# Mutating a nanobody against ribosomal RNA small subunit methyltransferase E

The target was ribosomal RNA small subunit methyltransferase E from Bacteroidota: MQIFYEPKIVENGGYLDPVESNHCVKVLRKREGDVIHIINGQGQLFEAEITDANARRCQVRILTETKEDPPAYVCHIAFAPTKNIDRTEWFVEKSTEIGIGIISPIFSMNSERRNLKNDRLDKIITSAVKQSGALWRPVLNELADFKTFIKQSFTGDKFIAHCHEDGDKPHLQDVVSRAKDTLVLIGPEGDFGPDEVKMARDLGFRSVSLGSARLRTETAALVACHIINLKNA

The starting nanobody, numbered sequentially along its chain, was: EVQLLESGGGEVQPGGSLRLSCAASGFTSNDGSMSWYRQAPGKQREWVSHIYYVGYALYAESVKGRFTISRDNAKNTLYLQMSSLRAEDTAVYYCARPYVVDDIATKVWGQGTLVTVKP

Backbone model:
Amino acid sequence: MQIFYEPKIVENGGYLDPVESNHCVKVLRKREGDVIHIINGQGQLFEAEITDANARRCQVRILTETKEDPPAYVCHIAFAPTKNIDRTEWFVEKSTEIGIGIISPIFSMNSERRNLKNDRLDKIITSAVKQSGALWRPVLNELADFKTFIKQSFTGDKFIAHCHEDGDKPHLQDVVSRAKDTLVLIGPEGDFGPDEVKMARDLGFRSVSLGSARLRTETAALVACHIINLKNA
Amino acid sequence: EVQLLESGGGEVQPGGSLRLSCAASGFTSNDGSMSWYRQAPGKQREWVSHIYYVGYALYAESVKGRFTISRDNAKNTLYLQMSSLRAEDTAVYYCARPYVVDDIATKVWGQGTLVTVKP
């Protein structure tokens, strides 16, 4: 099913932006009277008829609307972007398909990537939402310093995944709760430092394991996302 | 026994404001997300706004910029500040929250509060 993304479709009076208009009219060769599907990324799916097949400003009339409730919980992954940005892009794409709620890039002591431009990642999220048919678009936060990030107020369950010895370190699957907002911190390839783990624990983050195998950062982030999603299936 | 109790509805002129409240009681924790819905006469119930426990708020496009959802954790109370009200905002407004029993998630609803915007 061909889906177009326009977050302001109702507010703007039924217009696609220039990129979606060009794709609709010039690439897909849609014409007046054709019916298309539009999502706003805020839980709404529209069936709409093209009224002006303009390649720069395609206009539609909304015929029907389907609404989806927001998820009962937020799956929030904070992760260290990988040295090779392709792995970060993979995580963003796949977690969006799974149903992540908030993506928070962070940099910590052992991070190799300390700069991140969200433009590319935002496009990947939009493409993944259109491809999967998800009606709720995840939030991608700006890259933040680890120490600054963990000092923010988080009122749901908070976890830090790491490989250090920590006396009470259950597997995430055993401690995640259904219908509860959940934040998991995922470190860089070199893991969080012991001082970083202690600082997080002092702020109420609980240490968890993702299993006995050492996972790459992007793999660990996706596994954590999936565990939260499965608990809520 | 879990309950959601809405209040604050009433009559208002177009362009006016109202603040709805939803008092939550009986839940084993107060960290669940919460939502507002509305149902106009003869129409299906529609989602209005949602607030996640971490403070992230979502709005239906029809109310974005006019309505503000918030919560007071000390009082276990959800709010909806409505401004620039229009005739199409006339509806019974419902509060909703997830509730998990034996790992089964359900949605608990309040009884609703009527908002009337007189032409």

All structures and binding effects described here were predicted by computation, and none was measured.

## Candidate 1: L58→R

In the starting design, the first baseline, L58 of CDR2 rested against the target's W136. With L58→R, predicted binding dropped. The complex could not be modelled reliably, so no new contacts were available to explain why.

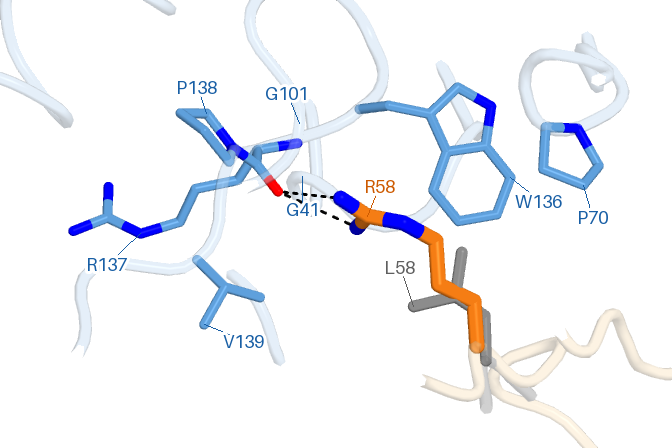
L58→R near target W136 and R137, with the old side chain gray, the new one orange and target residues blue. In every panel, a dashed line is a polar contact in that particular model; some don't hold up in repeat predictions, and the text doesn't count them.

## Candidate 2: S29→D and L58→R

The same arginine was paired with a mutation at CDR1's S29, which had no stable contact with the target. The pair appeared detrimental to predicted binding. The binder's placement was uncertain, as was the aspartate's contribution.

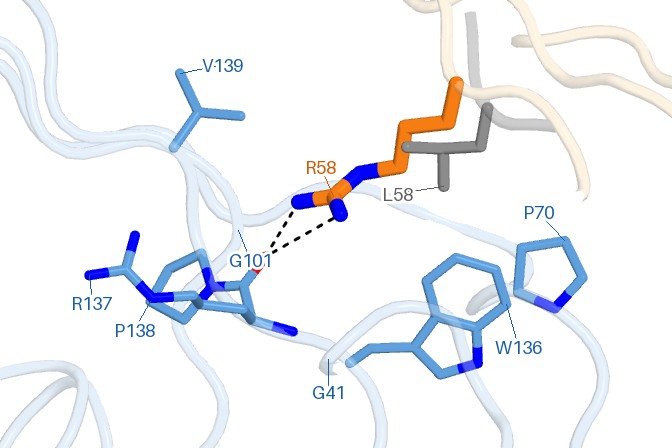
L58→R beside target P70, W136 and R137.

## Candidate 3: V54→N

V54 in CDR2 only grazed target I102, T155 and D181. V54→N weakened the predicted interaction. No dependable structure emerged, though moving a polar amide out of water may have carried a cost.

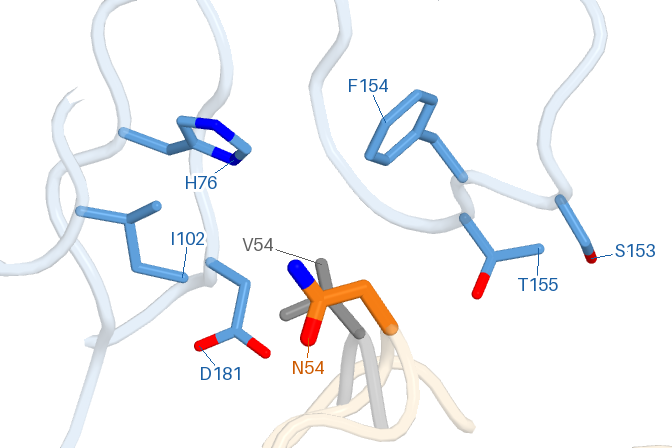
V54→N among target I102, F154, T155 and D181.

## Candidate 4: I104→W

I104 in CDR3 had no consistent partner on the target. Given the bulkier tryptophan, computed binding fell. The model was too uncertain to suggest a cause.

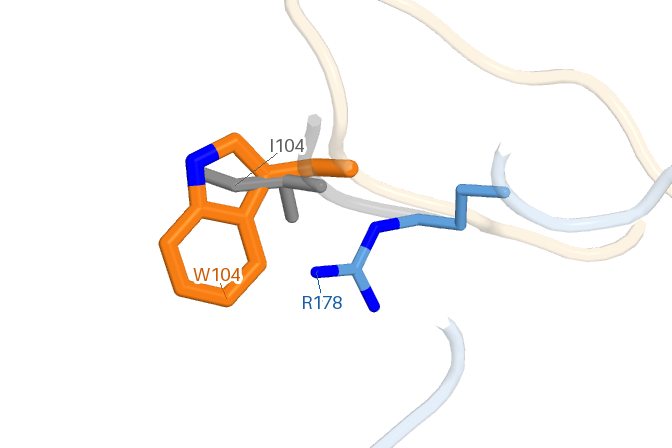
I104→W with target R178.

## Candidate 5: D31→Y and Y59→D

CDR1's D31 formed a salt bridge with target K180 while lying near the like-charged D157, and CDR2's Y59 brushed target Q42. Together, the mutations appeared severely detrimental to predicted binding. The geometry was unresolved. Tyrosine could not have kept the salt bridge, but either mutation might have been responsible.

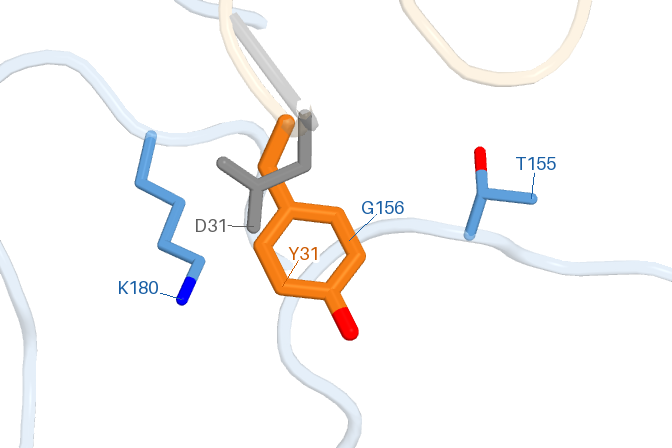
D31→Y, laid onto the earlier design's pose, near target T155, G156 and K180.

## Candidate 6: Y53→H and V100→Y

Y53 in CDR2 lay against target T155, G156 and D181, hydrogen bonding to T155 and D181. V100 in CDR3 touched target R178 and A179. Replacing both weakened the computed interaction, and without a trustworthy structure the cause stayed open.

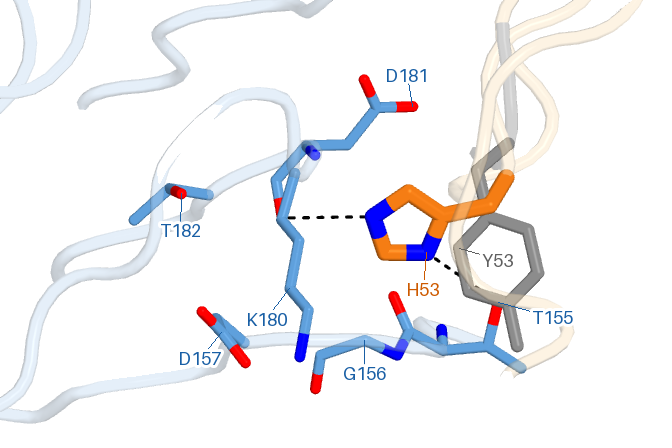
Y53→H beside target T155, G156 and D181.

## Candidate 7: Y52→N and L58→R

In CDR2, Y52 leaned on target Y73 and V74, and L58 on target W136. With both mutated, predicted binding dropped steeply. No reliable arrangement was found, although losing the aromatic ring at 52 plausibly removed useful nonpolar contact.

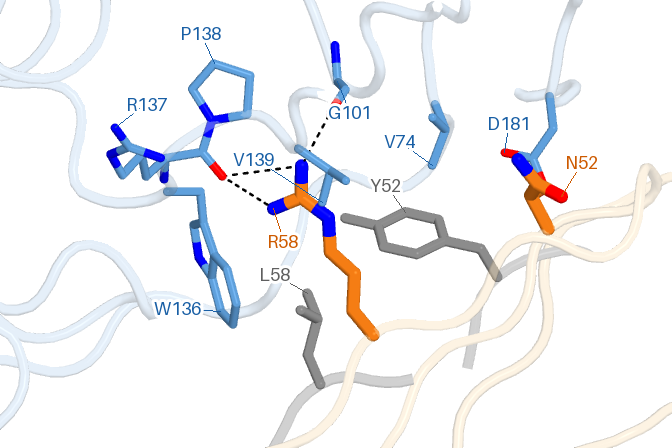
Y52→N and L58→R with target V74, W136 and R137.

## Candidate 8: Y53→S and L58→R

This candidate replaced the binder's tyrosine beside target T155, G156 and D181, along with its leucine beside target W136. The combination appeared highly beneficial to predicted binding and became the baseline.

S53 made backbone hydrogen bonds to target T155 and D181 and added a side-chain bond to D181. R58 kept the W136 contact and hydrogen bonded to the backbone of target R137. Since L58→R alone had fared worse, serine evidently made the difference, perhaps by fitting its small hydroxyl closer to the target's loops. Whether it needed the arginine was untested.

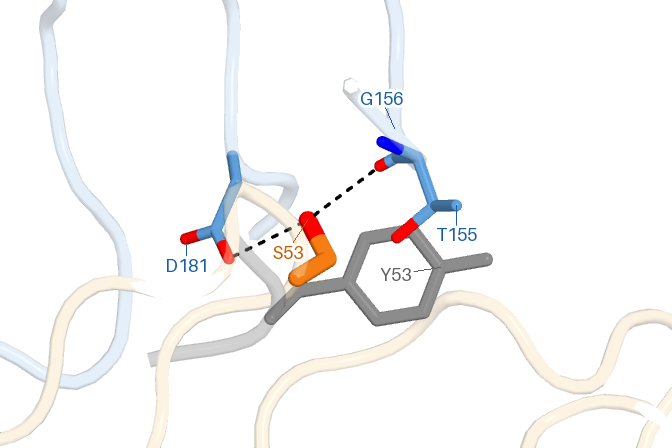
Y53→S beside target T155, G156 and D181.

## Candidate 9: Y56→F

Y56 in CDR2 sat against target V139. Removing its hydroxyl left the predicted interaction essentially alone, and the baseline was kept. F56 reached target I102 as well as V139, while the binder's E61 lost a hydrogen bond to target Q42. The hydroxyl seemed dispensable on this nonpolar patch.

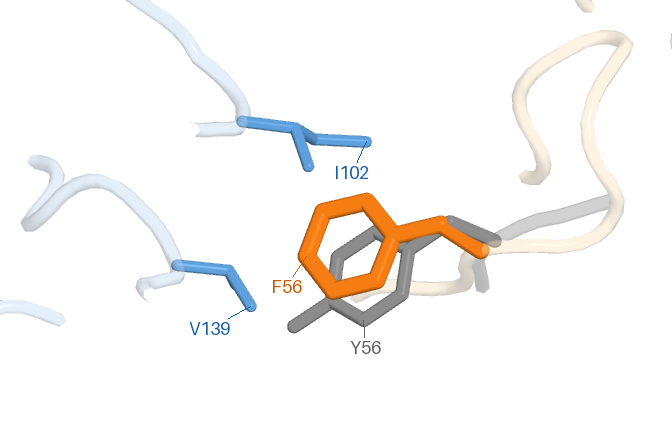
Y56→F with target I102 and V139.

## Candidate 10: G32→E and V54→N

G32 in CDR1 made no lasting contact, and V54 now lay against target F154. Given both mutations, predicted binding rose, and both entered the baseline.

E32 formed a salt bridge with target K180, and N54 stayed against F154. The new charge pair was the likelier source of the gain, as V54→N had been unfavorable in the starting design, but neither mutation was tried alone on this background.

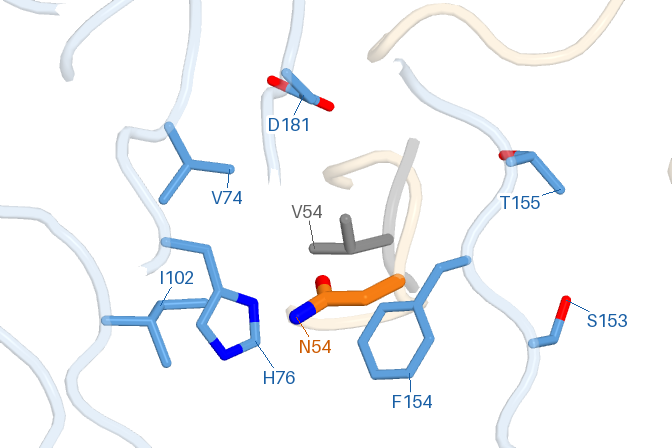
V54→N among target I102, F154 and T155.

## Candidate 11: Y56→W and R58→F

Y56 touched target V139, while R58 engaged target W136 and the backbone of R137. The two aromatic replacements appeared strongly detrimental to computed binding and were not kept.

W56 spread across target I102, V139 and N141. F58 retained W136 but lost the hydrogen bond, and the binder's H50 lost contact with target A72. Two bulky rings may have shifted the fit, though their effects were not separated.

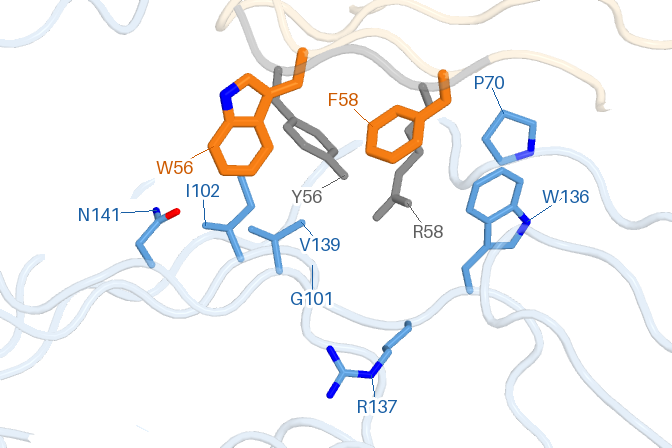
Y56→W and R58→F with target I102, W136, R137, V139 and N141.

## Candidate 12: D31→Q and P98→F

D31 contacted target T155 and formed a salt bridge with K180, while CDR3's P98 skimmed target A72 and A179. These mutations greatly weakened the predicted interaction, so the baseline stood.

Q31 touched target G156 and K180 without the salt bridge, and F98 met target A72. Although polar contacts formed elsewhere, the binder's S33 and Y52 lost their hydrogen bonds to the target backbone at A72 and P71. Removing the rigid proline may have disturbed the fit against that loop.

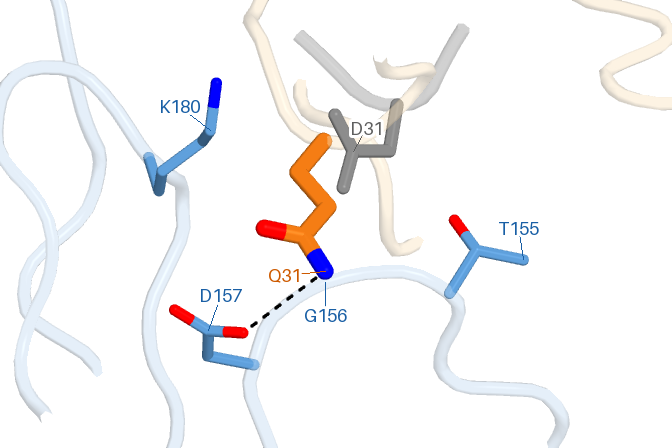
D31→Q, with the old binder laid onto the new pose, near target T155, G156 and K180.

## Candidate 13: Y56→L

The baseline still had Y56 against target V139. With leucine there, predicted binding rose, and this candidate became the baseline.

L56 contacted target I102 and V139, though the binder's D31 lost its salt bridge to target K180. Phenylalanine and tryptophan had also reached I102 in candidates that brought no gain, so leucine's advantage probably lay in its smaller, branched shape.

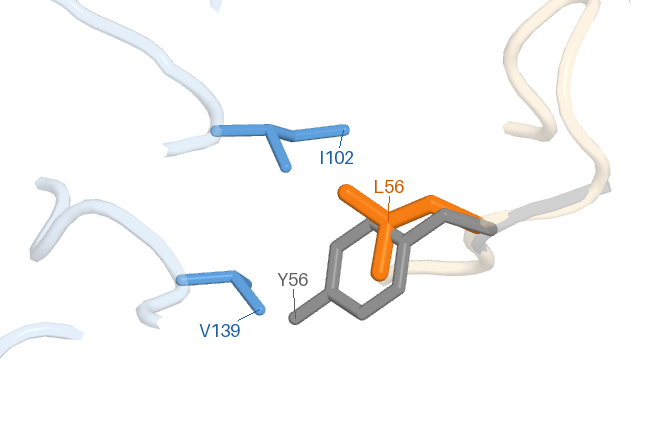
Y56→L with target I102 and V139.

## Candidate 14: D31→N and R58→S

D31 touched target T155 and bonded to it through its own backbone, while R58 still engaged target W136 and R137. The pair appeared inconsequential for predicted binding and was not carried forward.

N31 hydrogen bonded to the backbone of T155 and touched target G156. S58 kept W136 but lost the R137 bond. Small gains and losses may have cancelled, or neither charge mattered much.

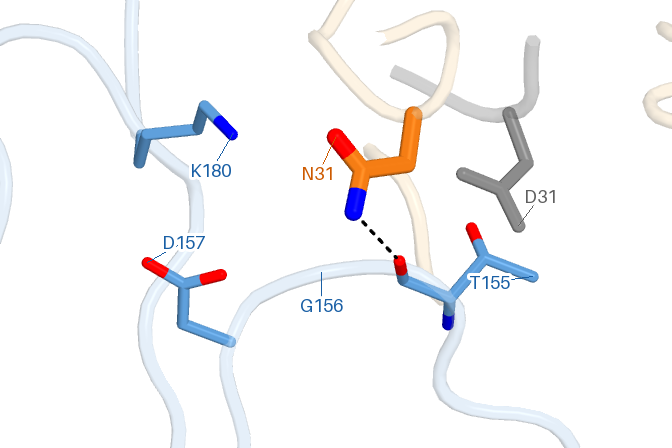
D31→N near target T155, G156, D157 and K180.

## The resulting design

Candidate 13 was the best overall, with far stronger predicted binding than the start. It carried G32→E, Y53→S, V54→N, Y56→L and L58→R: EVQLLESGGGEVQPGGSLRLSCAASGFTSNDESMSWYRQAPGKQREWVSHIYSNGLARYAESVKGRFTISRDNAKNTLYLQMSSLRAEDTAVYYCARPYVVDDIATKVWGQGTLVTVKP

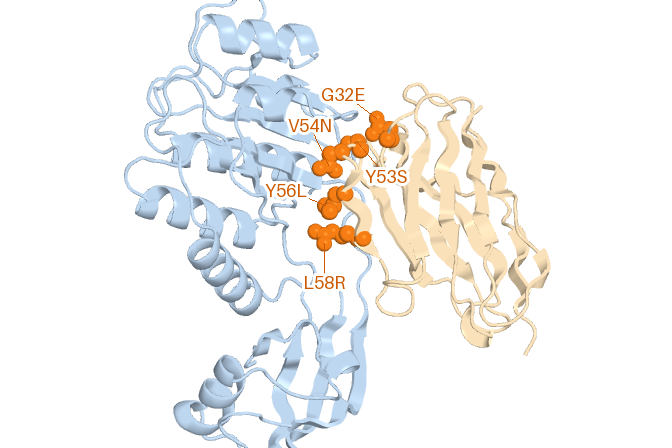
The final complex, with the target pale blue, the binder pale orange and side chains that differ from the start as orange spheres.

## What this target wanted from a binder

The predictions favored an interface centered on CDR2: a small hydrogen-bonding residue at 53 for target T155 and D181, a compact aliphatic one at 56 for target I102 and V139, and tyrosine at 52 against target Y73 and V74. Arginine at 58 suited target W136 and R137 alongside S53, though it did not seem essential. In CDR1, an acid at 32 complemented target K180.

Unmutated residues completed the modelled interface: W47 against target P70 and W136, S33 and Y37 hydrogen bonding to target A72 and D69 respectively, and D103 pairing with target R178.

The predictions disfavored tryptophan at 104. They also disfavored candidates that removed the ring at 52 or placed larger aromatics at 31, 56, 58, 98 or 100, although each of those mutations was tried only with another.